# Mutational analysis of a minibinder against a bacterial MarR-type protein

The surface covered by the binder lay mainly along one helix of the target, a bacterial protein containing an HTH MarR-type domain. An exposed tryptophan and a row of small or aliphatic side chains formed a largely nonpolar strip, bordered by charged residues. The 70-residue minibinder lay against it with its first two helices.

Target sequence: MQSPTGVGFLLSQMGVFVSDGFAERVAALGLTPPQVGVLRLISQTPGLSQQALADRLGILPSRMVGLVDDLEARGLVERSRNPQDRRLYALHPTERGWETLASVSVIAVEFEREVCAPLSEREAGVLTDLLRRLADGHELPVGVHLGYRHLTEGDAG

Starting binder sequence: MSPEEKARIDRAFSKAGLKVLKKRGDLSLERKIDIAAEAFRQFRKGYDPELTEEQENKLIEKLIEEMAKN

Folding the sequences together gives this model.
Amino acid sequence: MQSPTGVGFLLSQMGVFVSDGFAERVAALGLTPPQVGVLRLISQTPGLSQQALADRLGILPSRMVGLVDDLEARGLVERSRNPQDRRLYALHPTERGWETLASVSVIAVEFEREVCAPLSEREAGVLTDLLRRLADGHELPVGVHLGYRHLTEGDAG
Amino acid sequence: MSPEEKARIDRAFSKAGLKVLKKRGDLSLERKIDIAAEAFRQFRKGYDPELTEEQENKLIEKLIEEMAKN
């Protein structure tokens, strides 16, 4: 079937492969990809509300509340009053949160190199540029990948 | 963010990030250095986007020296 071998099909296939591989590797830290994604975004955008974080990651506000509560319970994030608006809380990584992010950064680089191992550095650079152009053309968010959907719909994984 | 807080965060990478690489006995030192440098670059930009390339390279050189000692 010719349509299953096109760019869209291959992107879908590779997306599942990459999402599953990342989930497996961060599970060694006791984390899921959505938890990593939220923690990373908090570290890069200090002071954003939970609603703003949910919007940027494209997830439901109720799910964001649960992810933040879990990270706080694990000692990875903490809340403080937003100095610009006392009705809002600012989220920040704790020391353990920064250590976790450091471990994830190494895991992510190692995994990226494994995924791209069949390609030369030049070919990987071209693919990155092409994927960036596709994402921009469809107005997809830039930055940390949302790891909250690591398989098919729901927890069928 | 104060200079003391930045130093604590950099030490977090030296402690936790490098530990991930130390258990990879299957990787050469050269591969570990490449991975550590790239991971540190991405990590550091996460909290200090104003860091210049020159400042970043100096921090990476110190990281490489730490790895090369053992």

All structures and binding effects described here were computational predictions, not measurements. Each variant was compared with the template, the best design up to that point, and its mutations were discarded unless stated otherwise. Mutations always refer to the binder, and the residues it contacted belong to the target.

## 1. Met1→Pro + Ile9→Leu + Ala39→Val

In the starting design, Ile9 of helix 1 packed against target Trp98, and Ala39 of helix 2 against Ser105, Val106 and Val109. The N-terminal Met1 had no stable contact. Adding these mutations was predicted to weaken binding. The binder adopted another pose, with none of the new residues holding a contact. Valine may have been too bulky for the close approach at position 39, although it was not tested alone.

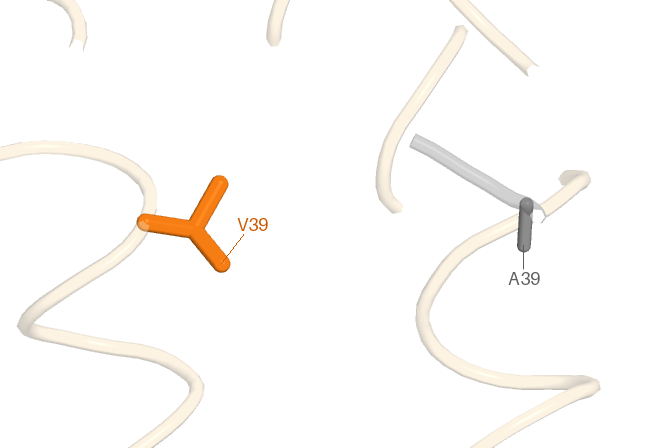
Ala39→Val, with no target residue near enough to draw; close-ups show old side chains in gray, new ones in orange and target residues in blue. Throughout, dashed lines are the polar contacts of just the one model drawn; the discussion ignores those that don't recur across predictions.

## 2. Met1→Pro + Ile9→Leu + Lys45→Glu

Of these residues only Ile9 engaged the target, at Trp98, while Met1 and Lys45 of helix 2 lay free. Modelling suggested much poorer binding. The binder docked differently, and Leu9 had no lasting partner. The contacts did not reveal which mutation was responsible.

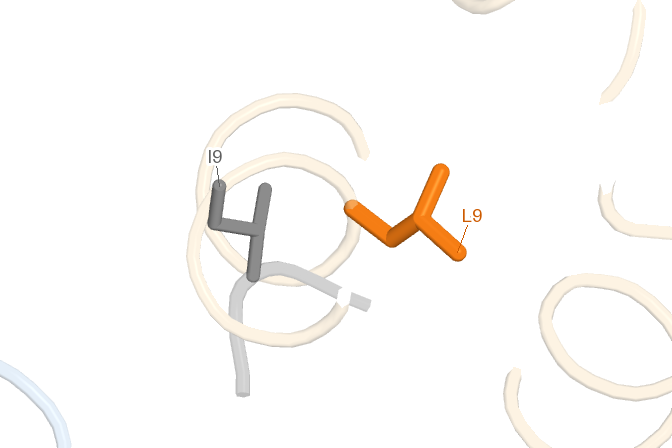
Ile9→Leu, with no target residue within drawing range.

## 3. Asp34→Gln

Asp34, in helix 2, formed a backbone hydrogen bond with target Arg113. The Asp34→Gln variant was predicted to bind far better and became the template.

Gln34 only grazed Arg113, and the binder shifted. Its Phe13 left Ala102 for Trp98 and Ser105, and its Ala16 also reached Trp98, while Ile9 lost Trp98 and Ala12 lost Glu99. The neutral amide may have loosened a tether to Arg113, letting helix 1 settle more favorably around the tryptophan.

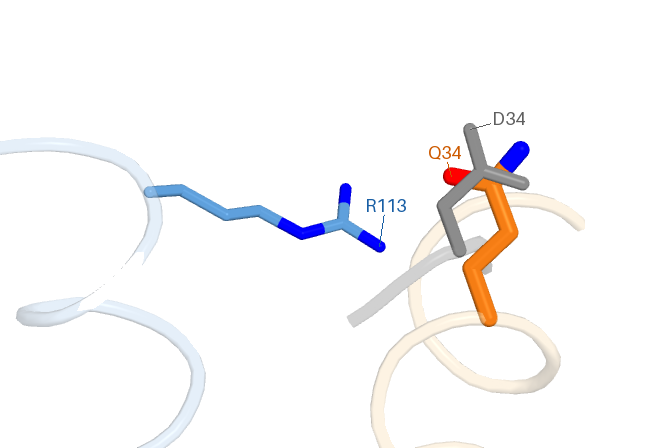
Asp34→Gln beside target Arg113.

## 4. Leu21→Glu + Arg24→Leu + Ile35→Lys

Leu21 of helix 1 and Ile35 of helix 2 both covered target Val106, with Ile35 extending to Val109 and Glu110. Arg24, in the intervening loop, formed a salt bridge with Glu110. The predicted effect was severe harm to binding, and no reliable pose emerged. Placing charges against the valines and removing the salt bridge were both plausible causes.

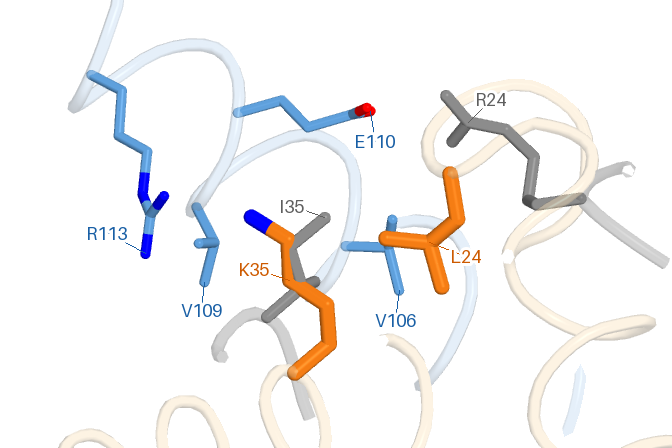
Ile35→Lys and Arg24→Leu with target Val106, Val109, Glu110 and Arg113.

## 5. Met1→Arg + Ile9→Ser + Tyr47→Glu

In the current template, Ile9 rested on target Pro46 and the loop residue Tyr47 on Gln44, which Met1 brushed. Once these mutations were made, the modelled interaction was badly undermined. The binder could not be placed with confidence, perhaps because serine and glutamate removed nonpolar cover from this edge of the site.

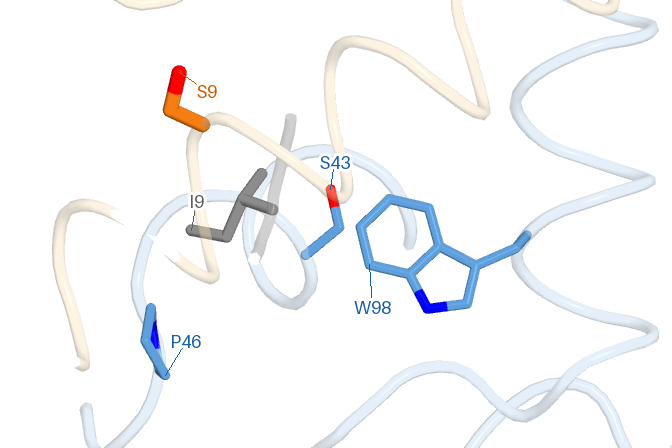
Ile9→Ser with target Ser43, Pro46 and Trp98.

## 6. Met1→Asn + Lys19→Tyr + Gly46→His

Lys19 of helix 1 formed salt bridges with target Glu95 and Glu99 and packed against the latter. Met1 and Gly46 of helix 2 only skimmed Gln44. The computed verdict was greatly reduced binding, without a dependable pose. Tyrosine could not replace the positive charge facing the glutamates, which may have contributed.

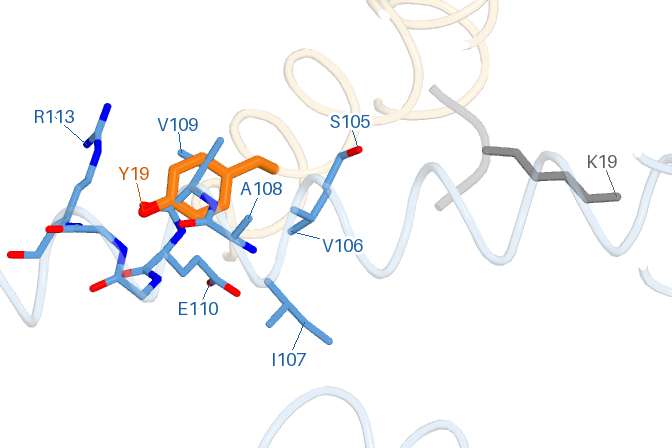
Lys19→Tyr with the target segment from Ser105 to Arg113.

## 7. Ile9→Leu + Ala37→Ile + Lys45→Glu

Ile9 lay against target Pro46, whereas Ala37 and Lys45 of helix 2 had no persistent contacts. Adding these mutations was expected to tighten binding, and all three entered the template.

Leu9 spanned Gln44, Pro46 and Trp98, although binder Val20 lost its contact with Glu99. Ile37 and Glu45 stayed off the interface. Leucine's broader packing was a possible explanation, but no variant isolated it. Its lack of contacts in variants 1 and 2 suggested that any benefit depended on the pose reached with Gln34.

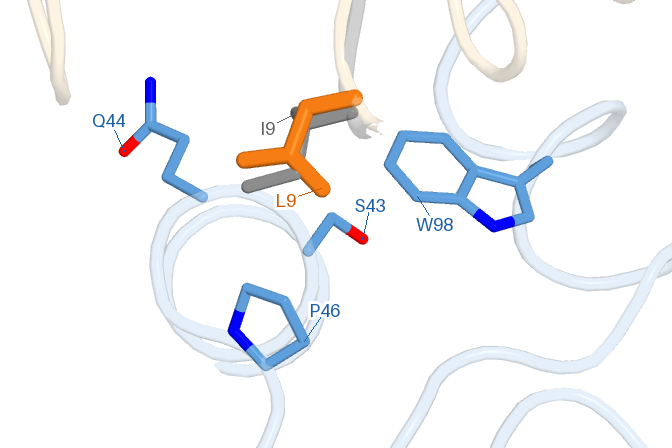
Ile9→Leu with target Ser43, Gln44, Pro46 and Trp98.

## 8. Leu27→Asn

Leu27, in the loop between the binding helices, made only glancing contact with target Glu110. Modelling Leu27→Asn suggested far poorer binding and gave no trustworthy pose. So marginal a contact could hardly explain this, and the leucine may instead have supported the binder's own fold.

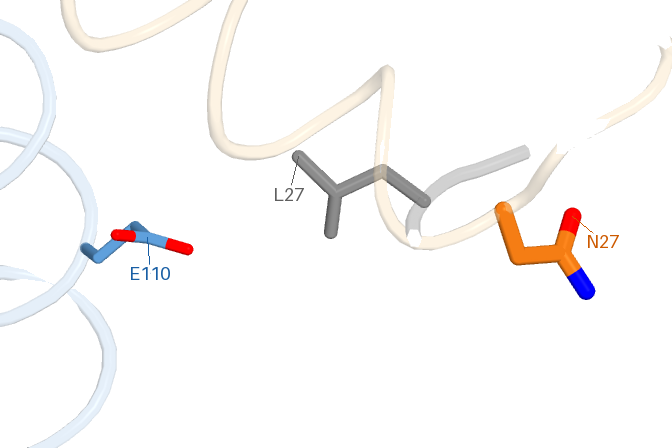
Leu27→Asn near target Glu110.

## 9. Phe13→Tyr + Ala39→Ser + Phe43→Leu

Phe13 packed against target Trp98, Leu101 and Ser105, and Ala39 against Ser105. Phe43 of helix 2 covered Ser43, Gln44, Trp98 and Leu101, with a backbone hydrogen bond to Gln44. The variant was predicted to bind less well.

Tyr13 kept Trp98 and Leu101, added Ala102 and hydrogen-bonded to Ser105, which Ser39 still touched. Leu43 retained only the Gln44 contacts. The lost aromatic packing may have outweighed the new hydrogen bond.

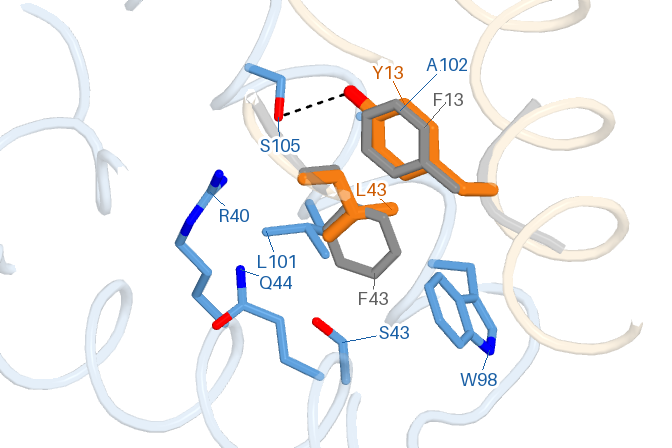
Phe43→Leu and Phe13→Tyr with target residues including Gln44, Trp98, Leu101 and Ser105.

## 10. Ala12→Phe + Val20→Tyr + Glu45→Gln

Along helix 1, Ala12 met target Trp98, and Val20 met Ala102 and Ser103. Glu45 had no regular partner. In the prediction, these mutations hurt binding greatly and left the pose uncertain. Aromatic rings probably needed more room than these closely apposed helices allowed.

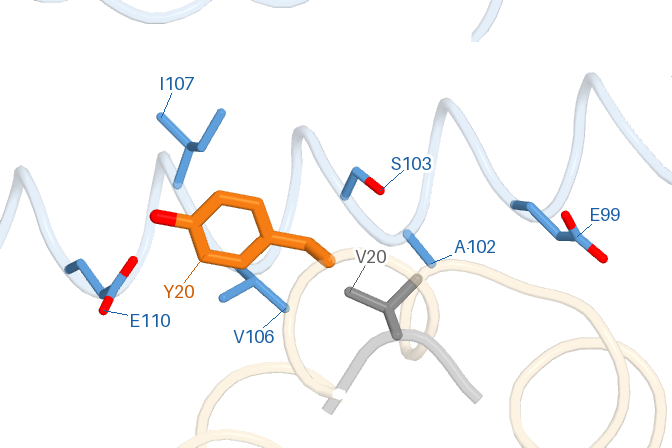
Val20→Tyr with target residues including Ala102, Ser103 and Val106.

## 11. Leu9→Ile + Gln34→Asp + Glu45→Lys

These reversions left Ile37 as the only difference from the start. Leu9 had contacted target Gln44, Pro46 and Trp98, Gln34 had grazed Arg113, and Glu45 had been free. With the original residues restored, the computed interaction was much weakened.

Ile9 held only Trp98, and Asp34 scarcely reached Arg113. Binder Phe13 slid back to Ala102 and Val106, and both it and Ala16 left Trp98. This largely undid the shift of variant 3, supporting a role for Gln34 in positioning the binder even without a firm contact.

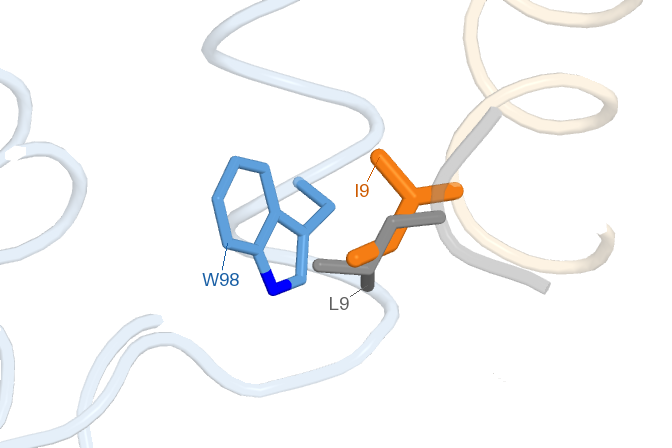
Leu9→Ile beside target Trp98.

## 12. Glu38→Ile

Glu38 of helix 2 leaned on target Val109. The predicted verdict on Glu38→Ile was sharply reduced binding. Ile38 still touched Val109, but neighbouring Ala39 lost Ser105. The β-branched side chain may have disturbed the seating of the helix, although the contacts poorly explained so large an effect.

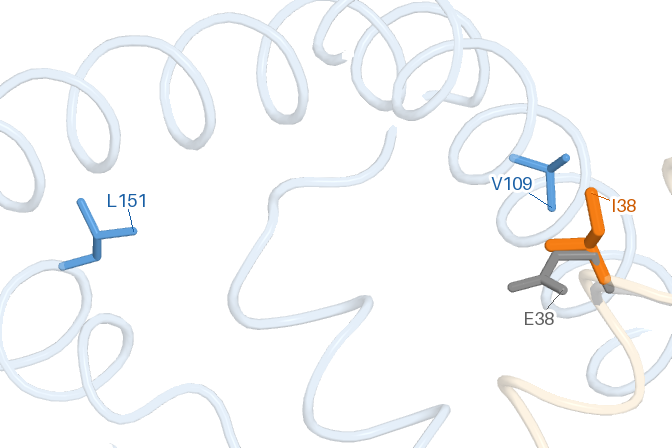
Glu38→Ile with target Val109 and Leu151.

## 13. Ala16→Asn + Gln42→Trp + Glu45→Lys

Ala16 fitted against target Trp98 and Glu99. In helix 2, Gln42 lightly touched Gln44 and Val109, and Glu45 was unengaged. Adding these mutations was predicted to make binding much weaker.

Asn16 kept Glu99 and gained a backbone hydrogen bond with Ser103 but lost Trp98, while Trp42 and Lys45 found no partner. As the pose shifted, binder Phe13 left Trp98 for Ala102 and Val106, and Leu9 lost Gln44 and Pro46. Either enlargement, at 16 or 42, could have displaced the binder.

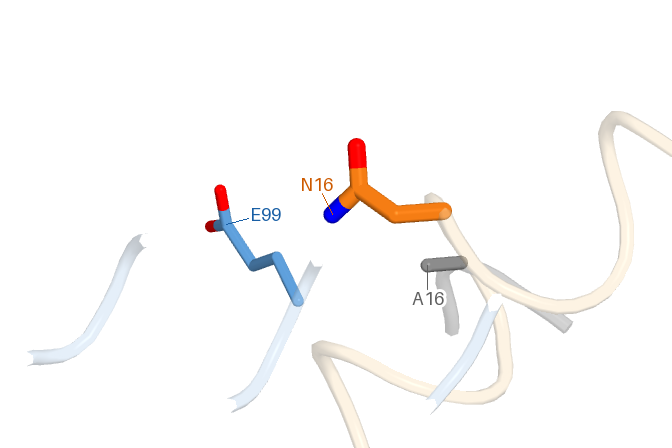
Ala16→Asn beside target Glu99.

## 14. Ala39→Leu + Gln42→Tyr + Glu45→His

All three positions lay in helix 2, where Ala39 met target Ser105, Gln42 skirted Gln44 and Val109, and Glu45 was free. Modelling suggested much poorer binding. The binder took up a different pose, with no sustained contact from the new residues. As in variant 1, bulk at position 39 may have prevented close approach, though Tyr42 could equally have interfered.

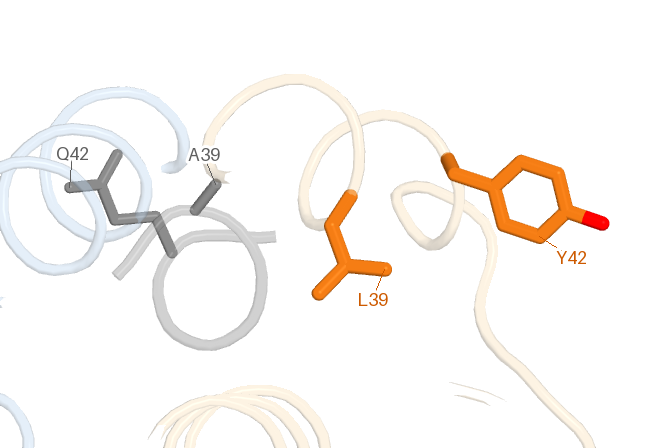
Gln42→Tyr and Ala39→Leu, with no target residue near enough to draw.

## 15. Leu27→Met

Loop residue Leu27 lay just within reach of target Glu110. The Leu27→Met variant was expected to bind far worse. Met27 packed against Glu110, but the binder shifted, separating Leu9 from Gln44 and Pro46, and Phe13 from Trp98. Together with variant 8, this suggested that leucine's particular shape, beyond its hydrophobicity, helped hold the helices in position.

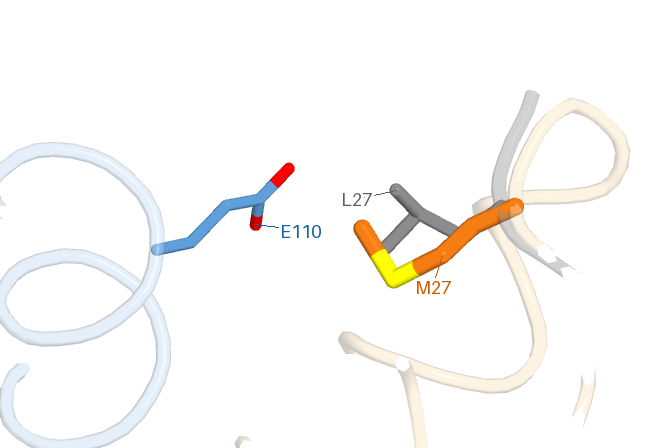
Leu27→Met beside target Glu110.

## 16. Leu21→Gly + Arg24→His + Ile35→Trp

Leu21 and Ile35 shared target Val106, Ile35 also covered Val109, and Arg24 paired with Glu110. The predicted consequence was a large loss of binding, with no convincing pose. Glycine removed a packing side chain, histidine was a poor substitute in a salt bridge, and tryptophan may have crowded the valines. Their effects could not be separated.

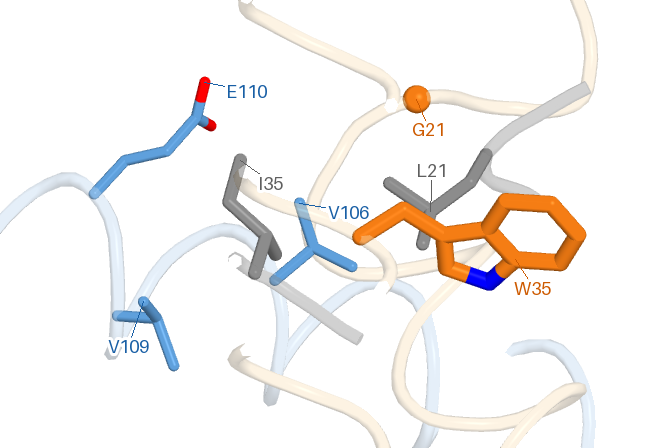
Ile35→Trp and Leu21→Gly with target Val106, Val109 and Glu110.

## 17. Phe13→Arg + Val20→Met + Leu27→Phe

Phe13 sat among target Trp98, Leu101 and Ser105, Val20 faced Ala102 and Ser103, and Leu27 brushed Glu110. Once these mutations were made, the modelled interaction was severely undermined and the pose became unreliable. Arginine probably suited the nonpolar centre poorly, but position 27 had already proved sensitive on its own.

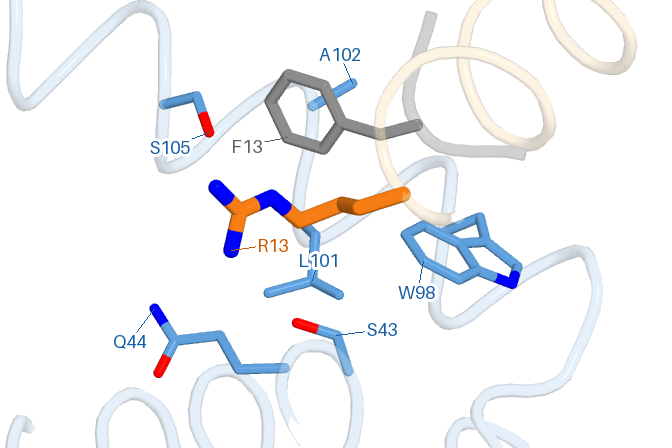
Phe13→Arg with target residues including Trp98, Leu101 and Ser105.

## 18. Phe43→His

Phe43 bridged target Ser43 and Gln44 to Trp98 and Leu101, and made a backbone hydrogen bond with Gln44. The computed verdict on Phe43→His was greatly reduced binding. His43 only skimmed Trp98, Ala102 and Ser105, and binder Leu9 also lost Gln44. The smaller, polar ring apparently could not fill this space, consistent with the packing lost by Leu43 in variant 9.

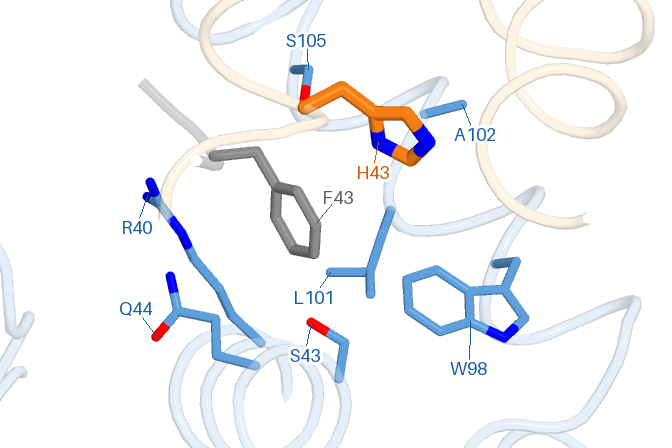
Phe43→His with target residues including Ser43, Gln44, Trp98 and Leu101.

## 19. Gln42→Trp

Gln42 made only faint contact with target Gln44 and Val109. Adding Gln42→Trp alone was predicted to weaken binding greatly. The binder docked differently, and Trp42 held no contact. The indole may have been too large for this margin, in keeping with the aromatic residues placed here in variants 13 and 14.

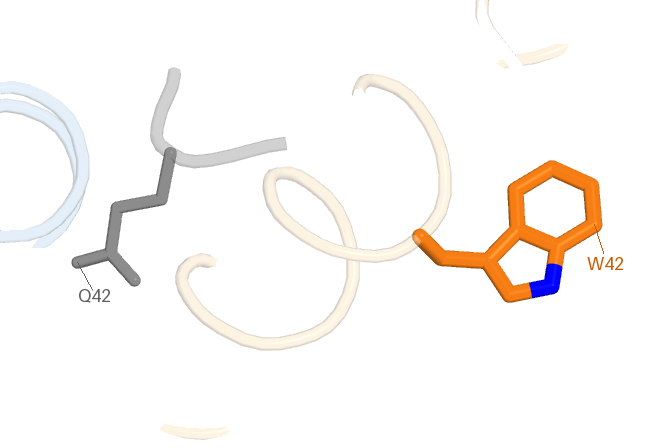
Gln42→Trp, with no target residue within drawing range.

## The best design and the preferences of the target

The best design was variant 7, carrying Ile9→Leu + Asp34→Gln + Ala37→Ile + Lys45→Glu. It was predicted to bind far better than the starting design, through a confidently modelled interface.

Final binder sequence: MSPEEKARLDRAFSKAGLKVLKKRGDLSLERKIQIAIEAFRQFREGYDPELTEEQENKLIEKLIEEMAKN

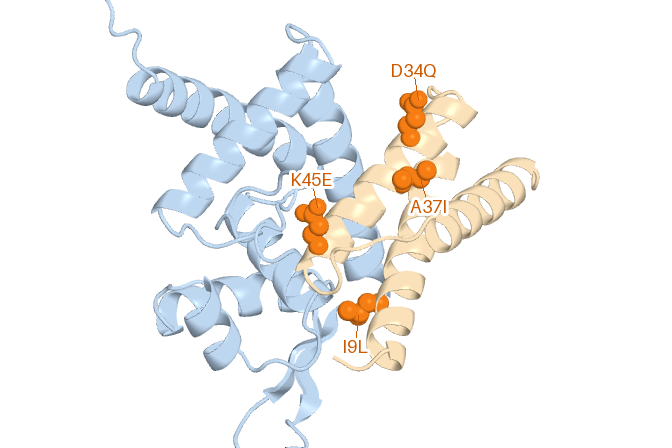
The final complex, with the target in pale blue, the binder in pale orange and side chains differing from the start as orange spheres.

The predictions favored a nonpolar cluster around target Trp98, with binder Phe13 and Phe43 also covering Leu101, and Leu9 extending to Gln44 and Pro46. Compact residues at binder positions 12, 16, 20 and 39 appeared to let the helices approach closely. Aliphatic Leu21 and Ile35 covered the target's valine patch, while Lys19 and Arg24 supplied positive charges opposite Glu99 and Glu110. Many of these preferences were inferred from combined mutations and remained tentative.

Single mutations gave firmer guidance, favoring glutamine over aspartate at 34 and the retention of Leu27, Glu38, Gln42 and Phe43. The predictions argued against bulk at the close-packed positions or at 42, polar or charged residues in the nonpolar patches, and new peripheral contacts gained at the cost of packing around Trp98.